Fitting a minibinder to a helix of a DUF3247 protein

How does a binder grip a helix whose exposed face is largely alanine and proline, bordered by charges of both signs? Small side chains offer little to wrap around, and charged ones are costly to cover without a partner. That is the problem at this site on a DUF3247 family protein from Gammaproteobacteria.

Target sequence: MSRIAPRIHTDPAQIARLEALLPQLDGETQVELILHDGRRLLGTVAVRPTVQQYRNVAGDEGSNGQLRVDDYDTPVQQHHVWLDEIASIRRLPPRV

Starting minibinder, 64 residues: SLLTEAEREANRRYRRAEIERFYEYFNRVMREAHKAGLLSDDDLAFLRDTQAIYEEMLAEVDAQ

Co-folded model of the target and the binder:
Amino acid sequence: MSRIAPRIHTDPAQIARLEALLPQLDGETQVELILHDGRRLLGTVAVRPTVQQYRNVAGDEGSNGQLRVDDYDTPVQQHHVWLDEIASIRRLPPRV
Amino acid sequence: SLLTEAEREANRRYRRAEIERFYEYFNRVMREAHKAGLLSDDDLAFLRDTQAIYEEMLAEVDAQ
Repeated sequence: MSRIAPRIHTDPAQIARLEALLPQLDGETQVELILHDGRRLLGTVAVRPTVQQYRNVAGDEGSNGQLRVDDYDTPVQQHHVWLDEIASIRRLPPRV
Repeated sequence: SLLTEAEREANRRYRRAEIERFYEYFNRVMREAHKAGLLSDDDLAFLRDTQAIYEEMLAEVDAQ
């Protein structure tokens, strides 16, 4: 089955940008995410993401990744974020 | 902790090596892109910020 993404990346520098995020996003890490559109999300990484091959709606192939974050205040609410949407990450200290 | 000191040290070494592998890869690709004139000012800022984050992660591992 093909994996579909809204955007894909083929440029080496952009792929390296996506890959550099991964060690910052280990499962169970508390994070603040600033997205390129200005949204700010706080929560817990559900599982460390990976950079994978996707297709866009036009059928072009390239790299992206999916991140799931359990909301800080309402953990049953899970946010799905594409790695290329992330402008910055700040790792937070553990809650307790 | 349920781990011995030797086991904790081995975990630190493993984590440090992982961070170094990602850091080396990132720096290699970004250096080549920079030499080719392909990085914008925003890309250069991201490069510097990421390098600072990786140095912080390495220091955190070393401090444990």

Every structure and outcome here is computed, and none has been confirmed by experiment.

The binder lays two helices against the target's Pro12 to Gln24 and also reaches its Asp26, Arg48 and Arg91. Each mutant is made from the best design so far and compared with it. Swaps always name binder residues.

Tyr25Arg replaces a first-helix tyrosine that rests on target Ala16 and Glu19. The mutant is predicted to bind more tightly, and the swap is kept. Arg25 forms a salt bridge with Glu19, so a positive charge probably suits this acidic spot better than a ring does.

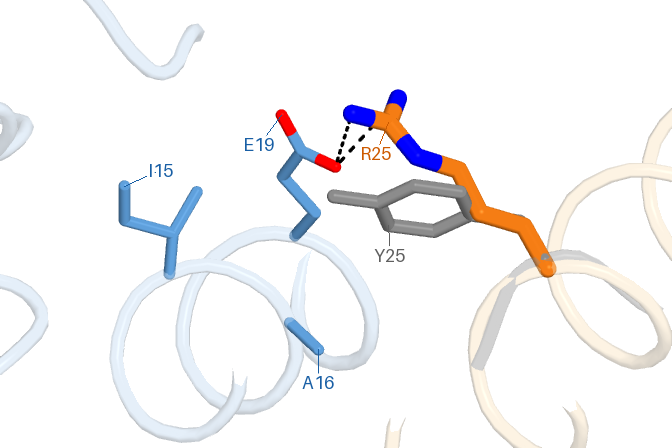
Tyr25Arg, with the old side chain in gray, the new one in orange, and target Ile15, Ala16 and Glu19 in blue. Here and below, any dashes link polar atoms that lie close in one sampled model; the description keeps to bonds found in a majority of the models.

Phe46Asp/Glu60Gln changes a second-helix ring lying against target Arg17 and Leu21, and an acid paired with target Arg91. This is a far poorer predicted binder and is dropped. It sits differently on the target, and neither new residue holds a steady contact. Losing the nonpolar cover, the salt bridge or both could be responsible.

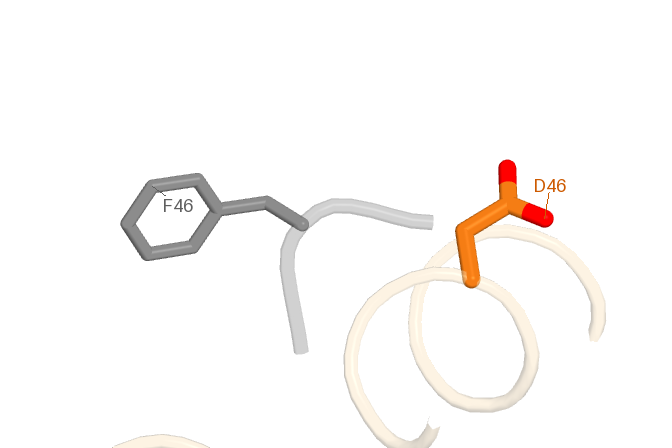
Phe46Asp, with no target residue close enough to draw.

Arg25Tyr/Thr50Val/Glu60Gln swaps out the partners of target Glu19 and Arg91, plus a threonine that grazes target Ala20. By the score it is far inferior. The prediction cannot place it confidently on the target, plausibly because two salt bridges go at once.

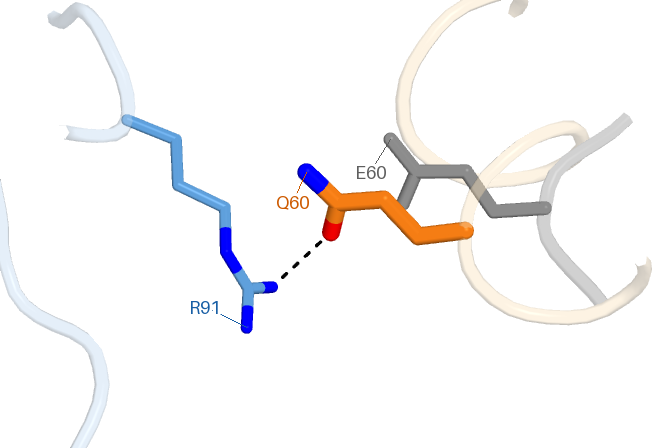
Glu60Gln beside target Arg91.

Asn11Ala/Asn27Asp/Asp42Ala alters three residues with no lasting hold on the target. It is superior by the score and becomes the best design so far. The new residues make no steady contacts either, and binder Tyr54 stops packing against target Ala20, so the contacts do not explain the gain.

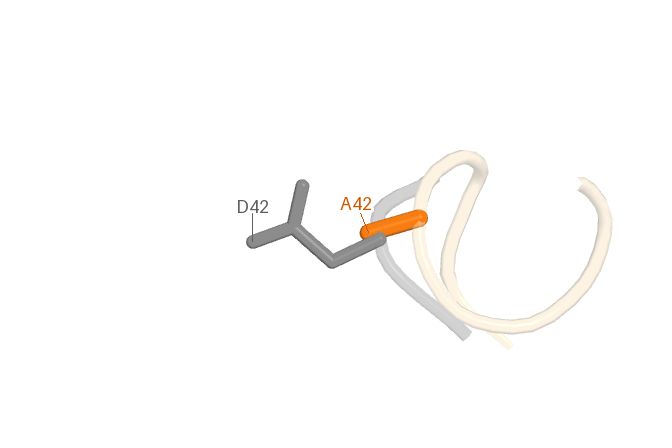
Asp42Ala, with no target residue in drawing range.

In Ala33Met/Phe46Tyr/Glu56Asp, the old alanine brushes target Ala13, the phenylalanine leans on target Arg17, and the glutamate by now pairs with target Arg91. The mutant is predicted to bind much more weakly, and no reliable complex emerges. Added bulk at 33, a hydroxyl at 46 or a shorter reach at 56 could each spoil the fit.

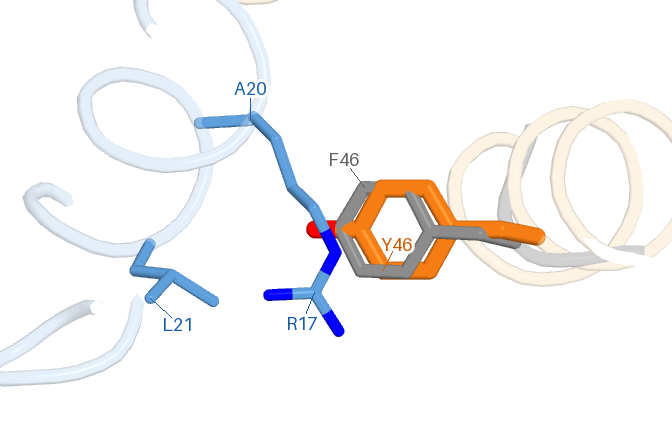
Phe46Tyr near target Arg17, Ala20 and Leu21.

Phe22Ser/Tyr54Phe involves two rings that meet target Pro23. Phe22 also covers target Leu22, while Tyr54 hydrogen-bonds to the backbone of target Ala20. The result is a much poorer predicted binder with no settled placement. Serine offers little nonpolar surface and phenylalanine lacks the bonding hydroxyl, and either loss may matter.

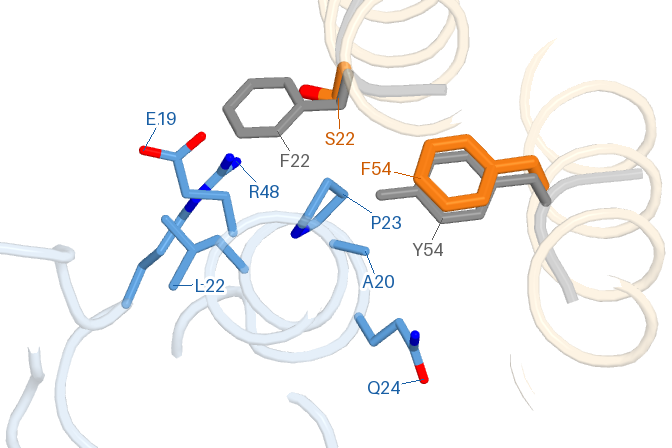
Phe22Ser and Tyr54Phe around target Ala20, Leu22 and Pro23.

Phe22Leu/Phe26Leu/Glu56Lys replaces the ring on target Leu22 and Pro23, the ring on target Ala16 and Ala20, and a partner of target Arg91. Predicted binding is far weaker, and the binder's position becomes uncertain. Leucines may underfill the space the rings occupy, and lysine may repel the arginine.

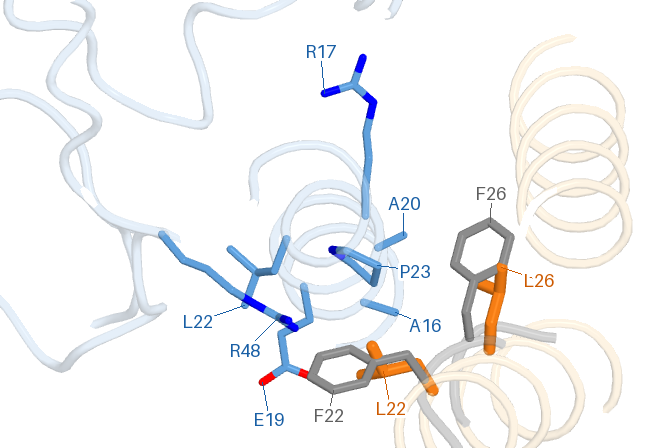
Phe22Leu and Phe26Leu facing target Ala16, Ala20, Leu22 and Pro23.

Ala52Pro changes a second-helix residue that has no steady contact with the target. The mutant is far inferior by the score and finds no convincing way to dock. Proline lacks the backbone NH that a helix uses for hydrogen bonding, so it probably distorts the stretch carrying binder Ile53, Tyr54 and Met57.

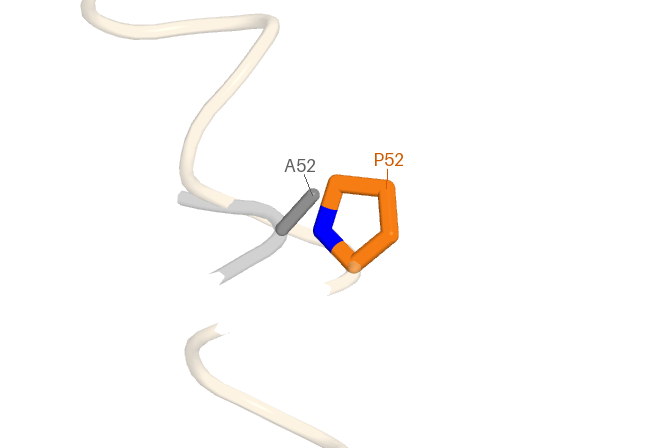
Ala52Pro, with no target residue near enough to show.

Phe26Ile exchanges just the ring over target Ala16 and Ala20. This mutant is predicted to bind more weakly and is set aside. Ile26 still touches both alanines, but binder Met30 loses target Ala13 while binder Phe22 picks up target Glu19. A broad ring seems to fit this shallow surface better than a branched side chain.

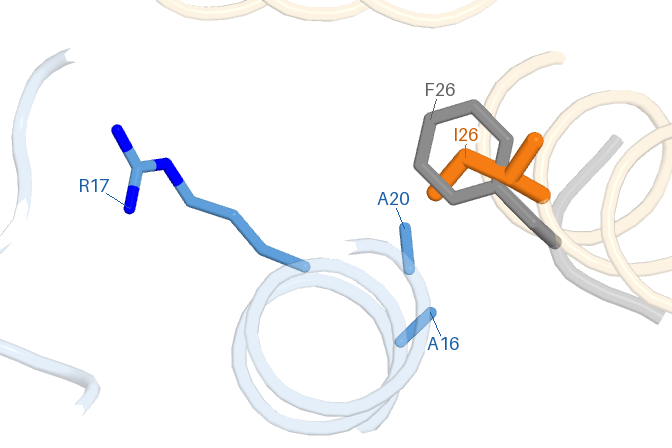
Phe26Ile against target Ala16, Arg17 and Ala20.

Met57Ser swaps a methionine that spans target Pro23, Gln24 and Arg91. That alone makes a far poorer predicted binder, without a dependable position on the target. Serine is likely too short and polar to fill the space among those residues.

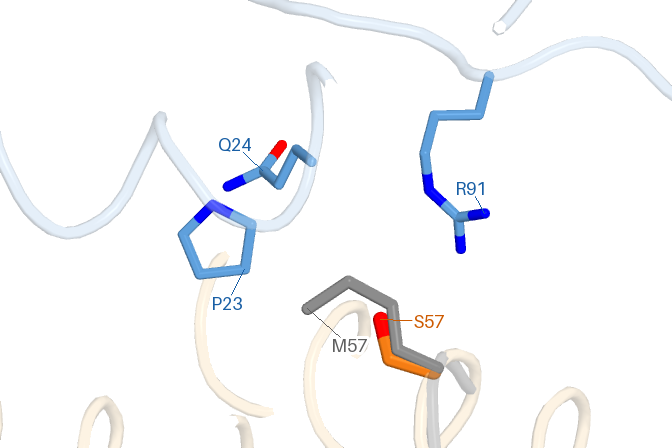
Met57Ser with target Pro23, Gln24 and Arg91.

Glu18Thr/Val29Ala/Ile53Val changes the partner of target Arg48, a valine on target Pro12 and Ala16, and an isoleucine on target Gln24. The score rates it far inferior, and the modelled complex is unreliable. All three side chains shrink, which may cost both a charge pair and close packing.

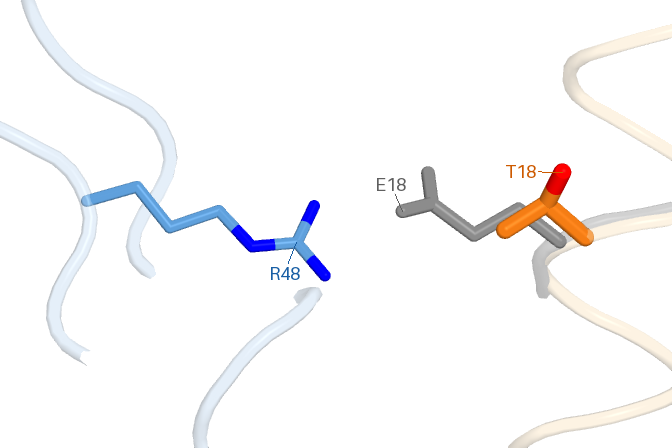
Glu18Thr next to target Arg48.

Arg15Lys/Arg25Leu/Glu56Arg replaces the salt-bridge partners of target Asp26, Glu19 and Arg91, respectively. Arg15 also hydrogen-bonds to the backbone of target Pro23 and lies near the like charge of target Arg48. The mutant is predicted to bind far more weakly, with no clear binding arrangement. Leucine cannot pair with Glu19 and Arg56 would face another arginine, so mismatched charge is a likely cause.

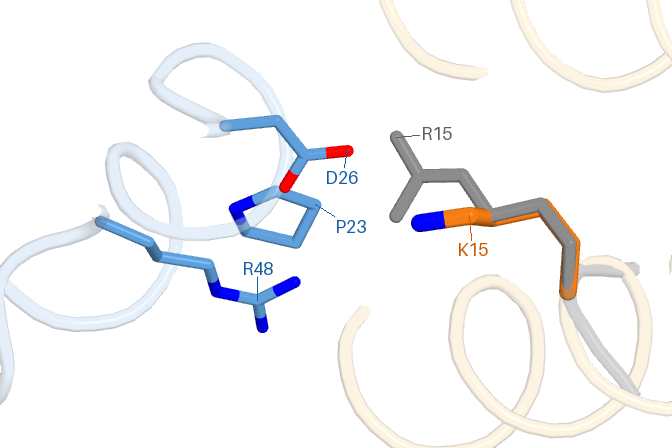
Arg15Lys among target Pro23, Asp26 and Arg48.

Ala42Asp/Leu44Lys restores the original aspartate and swaps a nearby leucine, at positions that currently make no steady target contact. It is a better predicted binder, and both swaps carry forward. Asp42 now forms a salt bridge with target Arg17, while Lys44 stays unengaged. The bridge may help, but the swaps are not tested separately, and an earlier mutant improved while losing this same aspartate.

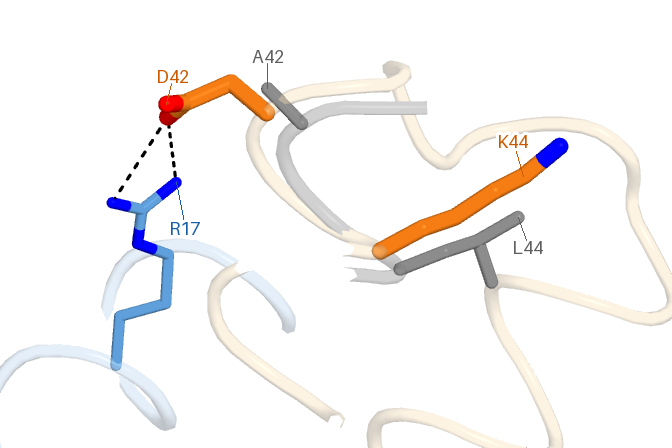
Ala42Asp and Leu44Lys with target Arg17.

His34Asp/Leu38Lys/Ala45Arg puts charges at three positions lacking steady target contacts, in and around the loop between the helices. Predicted to bind more tightly, it becomes the best design so far. None of the new side chains gains a steady partner on the target, leaving the improvement unexplained by contacts.

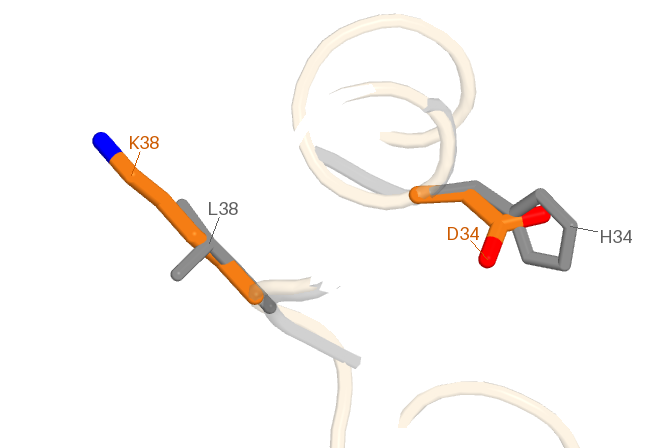
His34Asp and Leu38Lys, with no target residue close enough to appear.

Arg15Val/Phe46Asn/Tyr54Phe changes the arginine that holds target Pro23 and Asp26, the ring on target Arg17 and Leu21, and the tyrosine bonded to target Ala20. It is far inferior by the score and cannot be placed with confidence. The side chains that bond to the target's backbone change along with a nonpolar contact, so no single swap can be blamed.

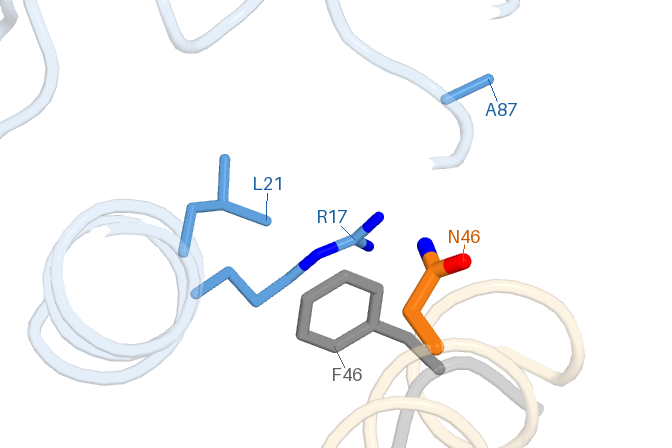
Phe46Asn near target Arg17, Leu21 and Ala87.

Glu18Gln/Phe26Trp/Met57Glu alters the partner of target Arg48, the ring on target Ala16 and Ala20, and the methionine across target Pro23, Gln24 and Arg91. A much poorer predicted binder results, its placement unresolved. Possible causes are the neutralized acid, an oversized ring and a charge at a packing position.

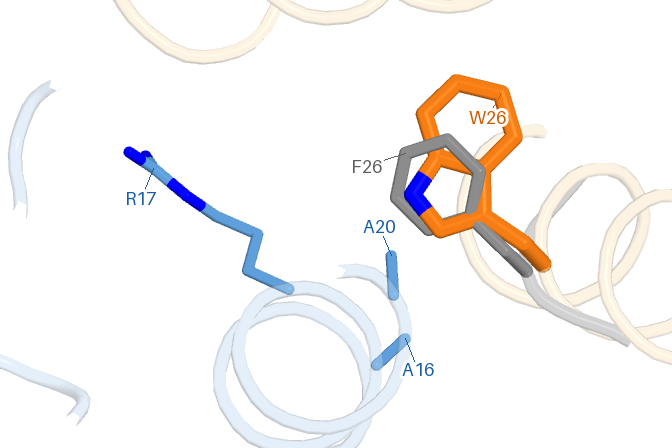
Phe26Trp over target Ala16, Arg17 and Ala20.

Glu18Trp/Met30Trp/Phe46Asp replaces the acid paired with target Arg48, a methionine on target Ala13 and Arg17, and the ring on target Arg17 and Leu21. It is predicted to bind far more weakly and yields no trustworthy complex. The tryptophans may crowd the interface, and aspartate cannot supply the ring's nonpolar surface.

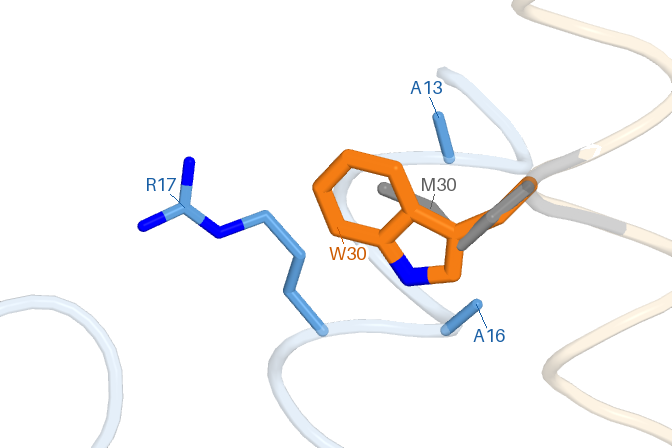
Met30Trp beside target Ala13, Ala16 and Arg17.

The best design overall is Asn11Ala/Tyr25Arg/Asn27Asp/His34Asp/Leu38Lys/Leu44Lys/Ala45Arg, with position 42 back at its starting aspartate. It is a far better predicted binder than the start, and its interface is modelled with confidence.

Final sequence: SLLTEAEREAARRYRRAEIERFYERFDRVMREADKAGKLSDDDKRFLRDTQAIYEEMLAEVDAQ

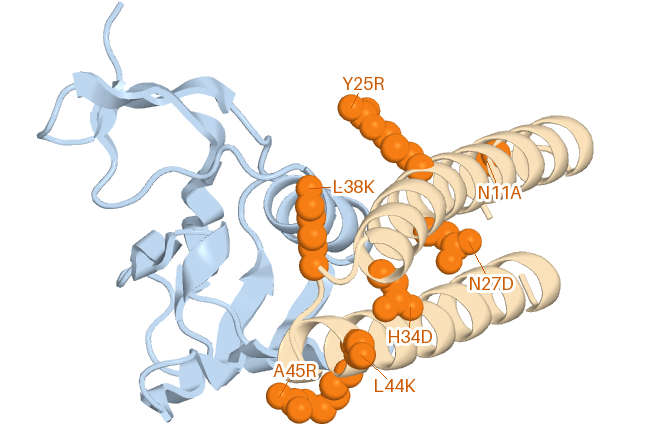
The final complex, with the target in pale blue, the binder in pale orange and the side chains that differ from the start as orange spheres.

Against this target, the predictions favor large, mostly nonpolar side chains along the exposed helix. Binder Phe26 covers target Ala16 and Ala20, binder Phe22, Tyr54 and Met57 surround target Pro23, and binder Met30 and Phe46 lie against target Arg17, with binder Val29 and Ile53 extending the patch. Single swaps support phenylalanine at 26 and methionine at 57, while the case for the others rests on contacts and combined swaps.

Around that core, the predictions favor complementary charges: binder Arg15 and Arg25 for target Asp26 and Glu19, binder Glu18 for target Arg48, binder Asp42 and Asp43 for target Arg17, and binder Glu56 and Glu60 for target Arg91. The favored designs also keep the hydrogen bonds from Arg15 and Tyr54 to the target's backbone, and accept charged residues at several positions outside the interface. The predictions disfavor shrinking the core side chains or making them polar, removing or reversing several charge pairs together, and putting proline within the second helix.